The starting design is a 70-residue minibinder that lays three strands against a 4-vinyl reductase (4VR) domain-containing protein from an archaeon. All structures and verdicts on binding here come from computation, not experiment.

Target: MSKAVINILKENEARFGIEGQKAVNDALIKTGYDMGRQIAKNVEIPSDVSDVEIMSFLGTIINTQSWTSIEAPKIDNMDACSFKILWCPLQDVYSAFDCRVQRYLVQGIINYFREHVLSSDFQVEFKSTIPSGAEVCQFVIERKKPGESEDKWEVYSKLLERKALKRLKERKNID

Starting binder: MVRDIRVLKARVPDRDGDTYLYVLVVYRDDDGRRVSVPLYGRDDDPSESSFRREFRELPEEAREQVRRVL

In silico complex, binder last:
Amino acid sequence: MSKAVINILKENEARFGIEGQKAVNDALIKTGYDMGRQIAKNVEIPSDVSDVEIMSFLGTIINTQSWTSIEAPKIDNMDACSFKILWCPLQDVYSAFDCRVQRYLVQGIINYFREHVLSSDFQVEFKSTIPSGAEVCQFVIERKKPGESEDKWEVYSKLLERKALKRLKERKNID
Amino acid sequence: MVRDIRVLKARVPDRDGDTYLYVLVVYRDDDGRRVSVPLYGRDDDPSESSFRREFRELPEEAREQVRRVL
Repeated sequence: MSKAVINILKENEARFGIEGQKAVNDALIKTGYDMGRQIAKNVEIPSDVSDVEIMSFLGTIINTQSWTSIEAPKIDNMDACSFKILWCPLQDVYSAFDCRVQRYLVQGIINYFREHVLSSDFQVEFKSTIPSGAEVCQFVIERKKPGESEDKWEVYSKLLERKALKRLKERKNID
Repeated sequence: MVRDIRVLKARVPDRDGDTYLYVLVVYRDDDGRRVSVPLYGRDDDPSESSFRREFRELPEEAREQVRRVL
């Protein structure tokens, strides 16, 4: 995801507040959904492959397409896999808040797979990001437990959205 | 001897329209541990020589399964 997209998001936030933020976020989710459809049309999945293996494979494709940083996906067990991103082409220009753009895109991809490919519900939890000060971005893709309502990525994304709007309000108050 | 070899394959266009070949090989090693190995290459030469060194380091049985889907 390019610097241009984050600049568009920030301009829409500045002009339209939460409505501008939502408009860009919804467009990113739709873009991700269409990407998920494209990936799924081109995937050849043997009949005996588990959902965690499919998600590990999807994670590899997402990382290659999005960040040109490849880690071998580590399947931790039948319910979870994890991966690291060692270098991000935007690590010196993104703030911690700017990573939310990638989150919405990835959410769209996952939404397509949940609806059309997987037999169970998986979510992404990110543990750390380079723009937030970590040495690597670290992600876990895990099966949702029965009764778990919100995805962990969604909770984190809402936090970043609130912080972005708070920063915008602070800038306006200085003026 | 490795067991339960599965191969996932996808041909995915990038943002410039070039198509990339993605392969994930999953198997159990001699100790029963689950191993996953991603392979990545351009689709314009889908031979085993187009993959990274990781292909050559796969167990022979796994390499044979990959050849069948190329």

The binder's first strand pairs with the target backbone at Asn42 and Glu44. Its second crosses the target helix bearing Ser56, Phe57 and Ile61, and its third reaches target Pro73. Each step swaps binder residues in the parent, the best design so far.

Step 1. Binder Arg6 rests against target Val49. What does Arg6Trp do?

Prediction: The design ranks worse and is dropped. No reliable pose emerges, but a rigid, uncharged ring may be a poor match for the acidic surroundings of target Asp48 and Glu53.

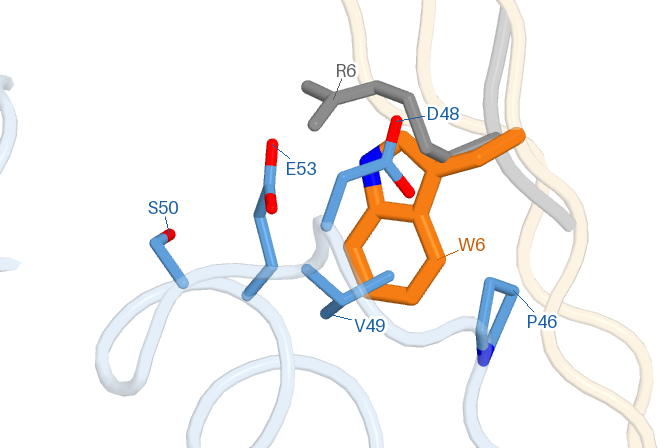
Arg6Trp overlaid on the parent's pose near Asp48, Val49 and Glu53, with the old side chain gray, the new orange and target residues blue. Throughout, dashed lines are the polar contacts of just the one model drawn; the discussion ignores those that don't recur across predictions.

Step 2. Binder Tyr22 touches target Phe57, Ile61 and Thr64 and hydrogen-bonds to Gln65. How does Tyr22Leu compare?

Prediction: Computed binding holds about level, so the parent stays. Leucine touches target Phe57, Thr60 and Ile61, suggesting that nonpolar packing can suffice without the hydrogen bond.

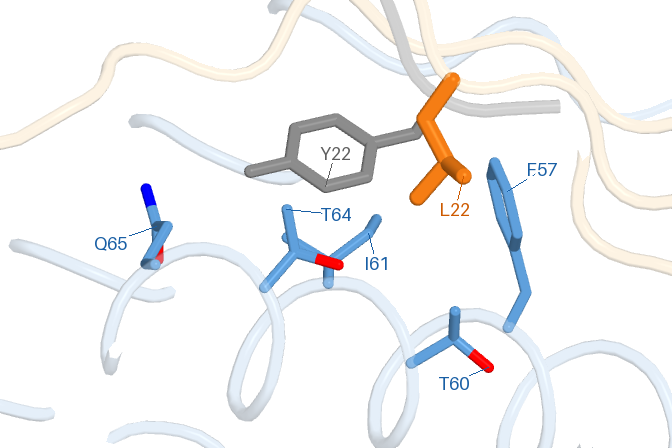
Tyr22Leu beside target Phe57, Thr60, Ile61 and Gln65.

Step 3. Binder Val7, Pro13 and Asp14 only graze the target, while Leu24 lies on target Ser56 and Phe57. What follows from Val7Thr/Pro13Phe/Asp14Asn/Leu24Tyr?

Prediction: The modelled interface deteriorates sharply, and the set is discarded. With four swaps and an uncertain pose, the cause cannot be located.

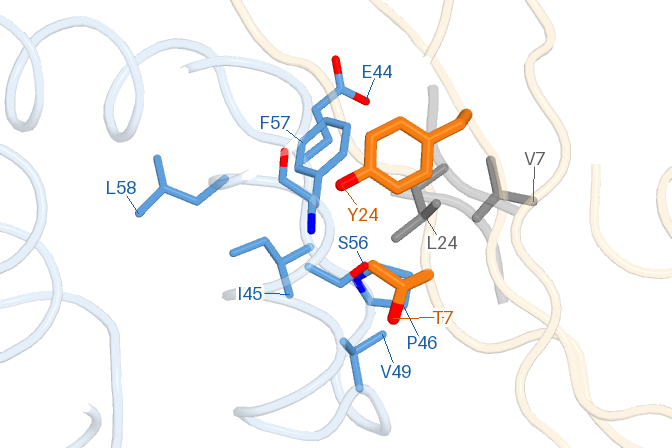
Leu24Tyr and Val7Thr overlaid on the parent's pose near target Glu44, Ser56 and Phe57.

Step 4. What about Leu24Tyr alone, at that same contact with target Ser56 and Phe57?

Prediction: Predicted affinity increases, making this the parent. Tyrosine keeps both contacts and hydrogen-bonds to target Ser56, apparently suiting a partly polar patch. Binder Arg11 also gains a salt bridge to target Glu44. The previous loss therefore involved the other swaps.

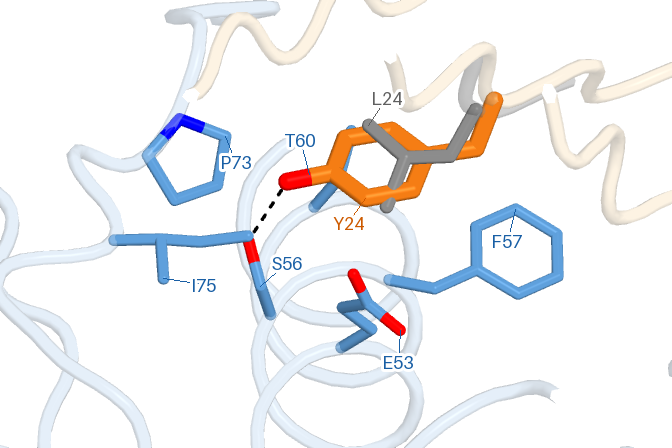
Leu24Tyr with target Ser56, Phe57 and Pro73.

Step 5. Binder Arg6 now touches target Asp48 and Val49, bonding to the Asp48 backbone and pairing with Glu53; binder Val12 brushes target Ile61 and Gln65. How does Arg6Lys/Val12Ile fare?

Prediction: It ranks better, and both swaps are kept. Lysine preserves arginine's interactions and adds packing on target Glu53, while the larger isoleucine settles against target Ile39 and Ile61. Either could account for the gain.

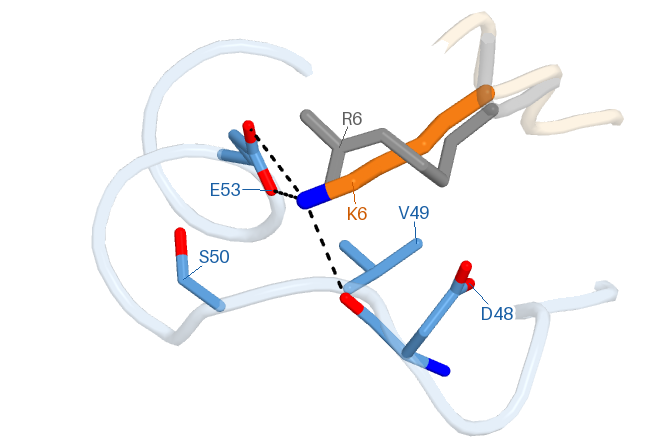
Arg6Lys among target Asp48, Val49 and Glu53.

Step 6. Binder Arg11 forms a salt bridge with target Glu44. What is the effect of Arg11Thr?

Prediction: The swap is expected to hurt, so arginine stays. Threonine makes a backbone hydrogen bond to target Asn42 but offers Glu44 no positive charge, which may explain the decline.

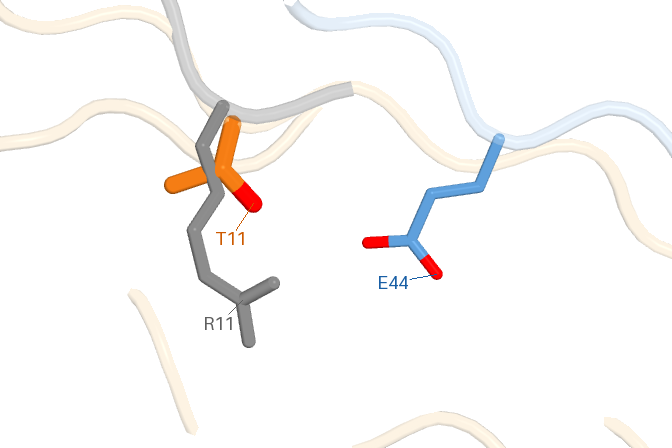
Arg11Thr near target Glu44.

Step 7. Binder Tyr22 covers target Phe57, Ile61 and Thr64. Where does Tyr22His rank?

Prediction: About even with the parent, which remains. The smaller ring reaches the same residues and seems an adequate substitute, though binder Ile12 loses touch with target Ile61.

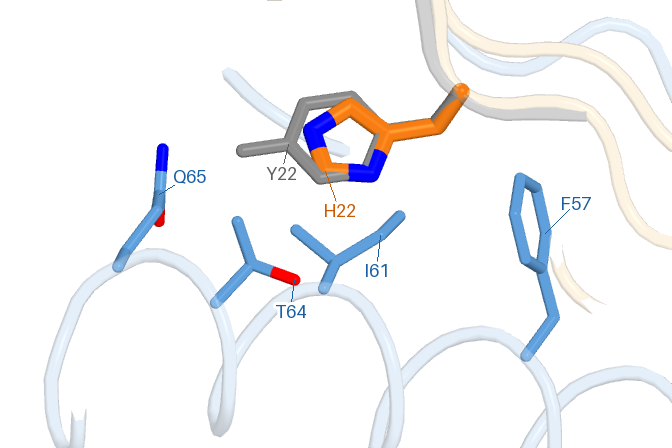
Tyr22His against target Phe57, Ile61 and Thr64.

Step 8. Binder Leu8 touches target Val49 and Phe57, Tyr24 bonds to target Ser56, Arg34 meets target Ile75, and Tyr40 meets target Thr64 and Ile70. What does Leu8Val/Tyr24Trp/Arg34Lys/Tyr40Leu do?

Prediction: Computed binding goes down steeply, and none is kept. Lysine pairs with target Glu53, but valine loses Val49, tryptophan loses Ser56 and leucine loses Ile70. Backbone bonds to target Glu44 and Pro73 also vanish, hinting that the strands sit less well.

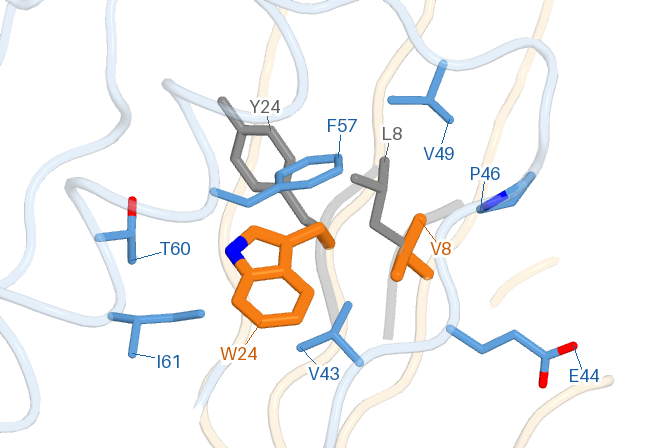
Tyr24Trp and Leu8Val around target Val49, Phe57 and Ile61.

Step 9. Binder Ala10 touches target Val43 and Phe57, and Tyr40 touches target Thr64 and Ile70; binder Ser50 and Phe55 make no lasting contact. How does Ala10Gly/Tyr40Ile/Ser50Asp/Phe55Tyr compare?

Prediction: The modelled interface improves, and all four carry forward. Glycine hardly meets the target, isoleucine retains only target Thr64, and the two helix swaps stay clear. These thinner contacts do not explain the gain.

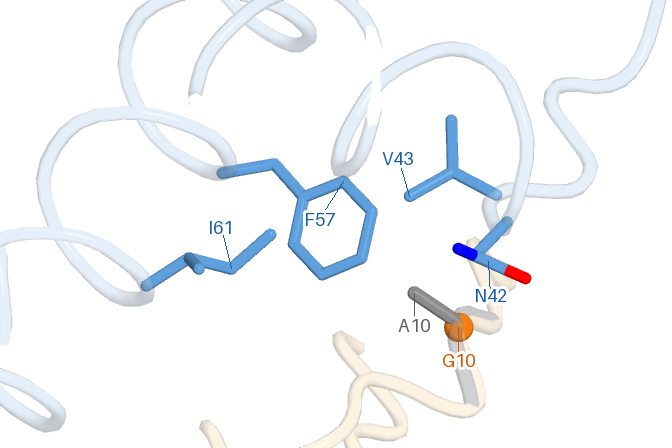
Ala10Gly near target Asn42, Val43 and Phe57.

Step 10. Binder Lys6 pairs with target Glu53, Leu8 touches target Ile45, Val49 and Phe57, Arg11 bonds to the target's Asn42 backbone, and Tyr22 covers target Phe57, Ile61 and Thr64. What comes of Lys6Arg/Leu8Ile/Arg11Leu/Tyr22Arg?

Prediction: Predicted affinity decreases, leaving the parent in place. Binder Ile8 misses target Ile45, and Arg22 gives up target Phe57 while bonding to Thr64. Poorer nonpolar coverage may contribute, though no swap is isolated.

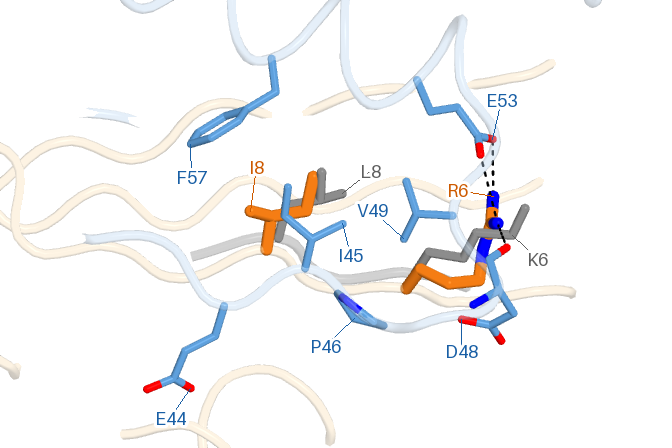
Leu8Ile and Lys6Arg near target Ile45, Val49, Glu53 and Phe57.

Step 11. Binder Val7 grazes target Pro46, and Arg11 pairs backbones with target Asn42. What happens with Val7Lys/Arg11Glu?

Prediction: The pair ranks far worse and is set aside. Those contacts survive, but binder Lys6 trades its salt bridge with target Glu53 for one with Asp48 and loses its backbone bond. Repulsion between the new glutamate and target Glu44 is plausible but unproven.

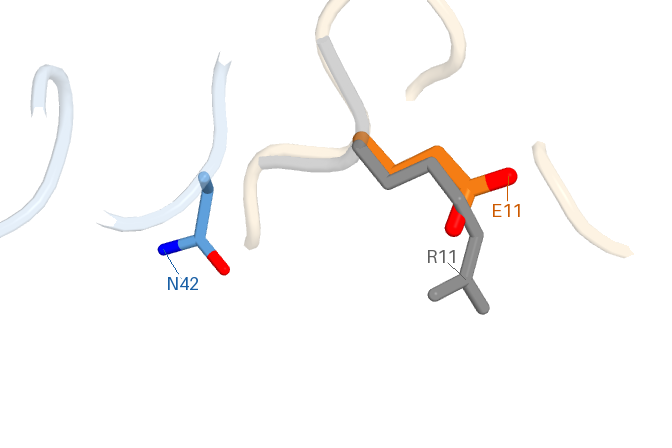
Arg11Glu beside target Asn42.

Step 12. Binder Tyr20 has no persistent target contact. What does Tyr20Leu change?

Prediction: Little in the ranking, so tyrosine stays. Leucine just skims target Thr64, suggesting a peripheral position.

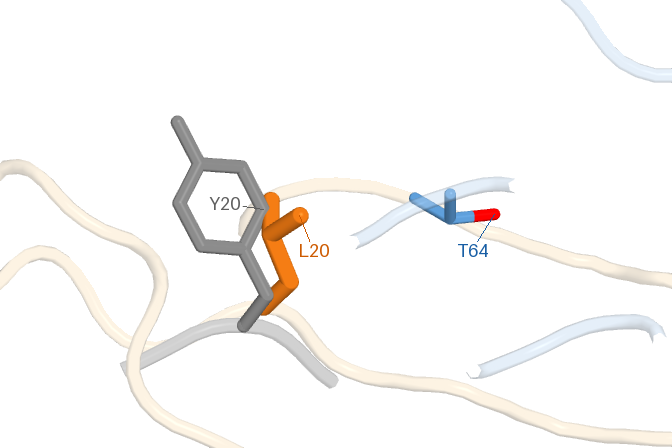
Tyr20Leu near target Thr64.

Step 13. Binder Leu8 touches target Ile45, Val49 and Phe57, Arg11 bonds to target Asn42, Ile12 meets target Ile61, and Arg34 meets target Ile75 and Asn77. How does Leu8Gln/Arg11Lys/Ile12Thr/Arg34Asn fare?

Prediction: Computed binding goes down heavily, and the parent stands. No dependable pose is found. Polar groups at binder positions 8 and 12 may be costly against nonpolar partners.

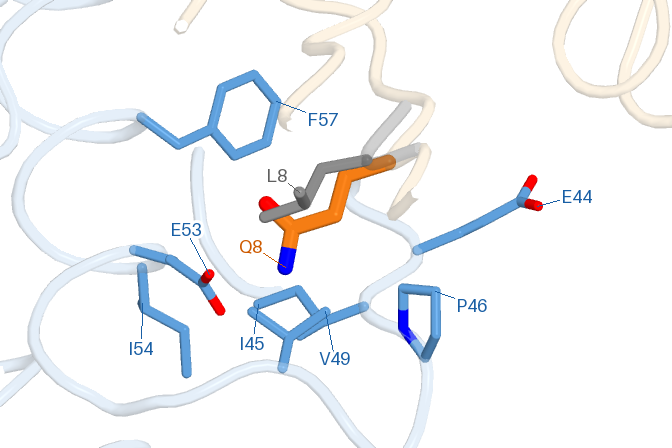
Leu8Gln overlaid on the parent's pose near target Ile45, Val49 and Phe57.

Step 14. Binder Tyr24 bonds to target Ser56 and packs against it, Phe57 and Pro73. What does Tyr24Trp do alone?

Prediction: It is expected to hurt badly and is not kept. Tryptophan shifts toward target Val49 and Glu53 without bonding to Ser56, and binder Ser36 loses its bond to target Pro73. The double ring is probably too bulky here.

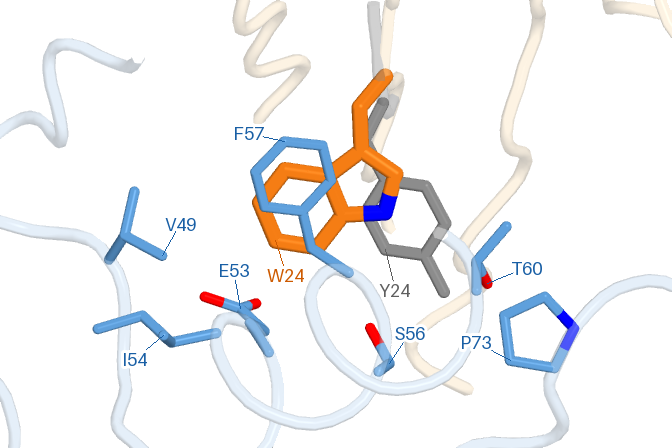
Tyr24Trp among target Val49, Glu53, Ser56 and Phe57.

Step 15. From the same contacts with target Ser56, Phe57 and Pro73, what does Tyr24Ser do?

Prediction: Predicted affinity is roughly unchanged, and tyrosine remains. Serine touches only target Phe57, while binder Ser36 switches its hydrogen bond from target Pro73 to Ser56, perhaps compensating. Since the Pro73 bond is lost here too, that loss alone seems unlikely to explain tryptophan's result.

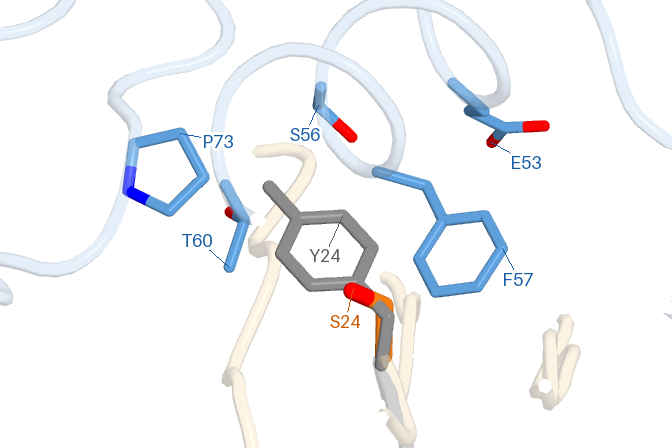
Tyr24Ser near target Ser56, Phe57 and Pro73.

Step 16. Binder Val7 grazes target Pro46, Arg15 has no regular partner, Tyr22 covers target Phe57, Ile61 and Thr64, and Val26 touches target Glu53. How does Val7Ile/Arg15Pro/Tyr22His/Val26Leu compare?

Prediction: The design ranks better and becomes the parent. The swapped positions keep much the same partners, while binder Leu8 gains target Pro46, Ile12 regains target Ile39, and a few other contacts lapse. Histidine alone was neutral earlier, so the other swaps may matter more, perhaps with proline stiffening its loop.

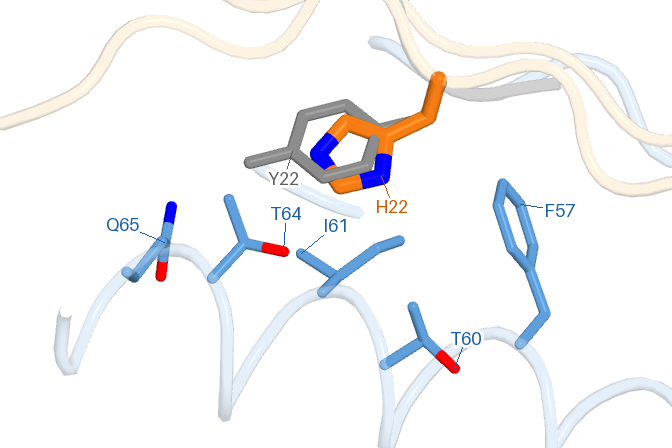
Tyr22His beside target Phe57, Ile61 and Thr64.

Step 17. Binder Leu8 nestles among target Ile45, Pro46, Val49 and Phe57, Arg11 bonds to target Asn42, Asp14 brushes target Trp67, and Pro38 touches target Thr60 and Ala72. What follows from Leu8Lys/Arg11Tyr/Asp14Glu/Pro38Met?

Prediction: The modelled interface deteriorates greatly, and the set is dropped. The pose is unresolved; burying lysine's charge in a nonpolar pocket is one likely contributor.

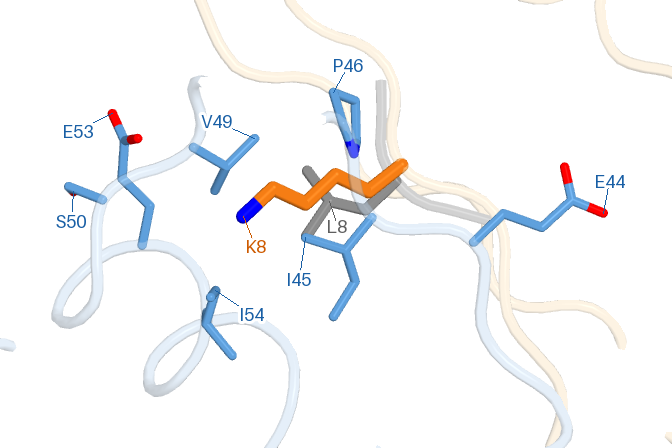
Leu8Lys overlaid on the parent's pose near target Ile45, Pro46 and Val49.

The best design is that of step 16, which ranks far above the start and has a confidently predicted interface.

Final binder: MVRDIKILKGRIPDPDGDTYLHVYVLYRDDDGRRVSVPLIGRDDDPSESDFRREYRELPEEAREQVRRVL

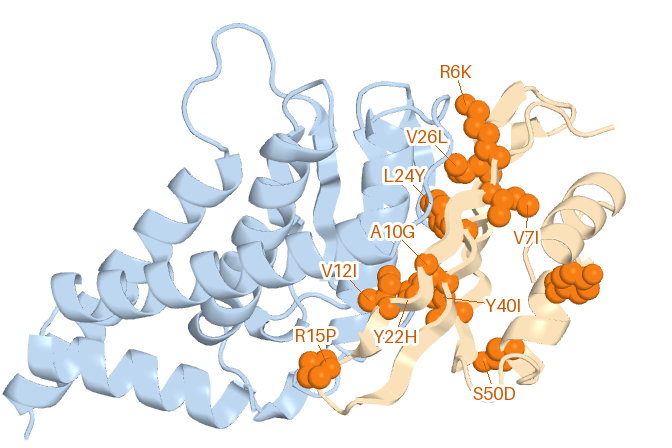
The final complex, with the target pale blue, the binder pale orange and side chains that differ from the start as orange spheres.

For this target, the predictions favor a strand paired with its Asn42 and Glu44 backbone, with nonpolar side chains alongside: binder Leu8 against target Ile45, Pro46, Val49 and Phe57, and binder Ile12 against target Ile39 and Ile61. Every design replacing Leu8 ranks lower, though always with other swaps present. Positive charge appears to suit binder position 6, near target Asp48 and Glu53, and position 11, near target Glu44.

Over target Phe57 and Ile61, binder position 22 accepts tyrosine, histidine or leucine. Position 24 favors tyrosine over leucine beside target Ser56, with serine about as good as tyrosine. The third strand completes the interface around target Pro73 and Ile75. The predictions argue against tryptophan at binder positions 6 and 24, threonine at 11 and, more tentatively, an acid at 11 or polar side chains at 8 and 12.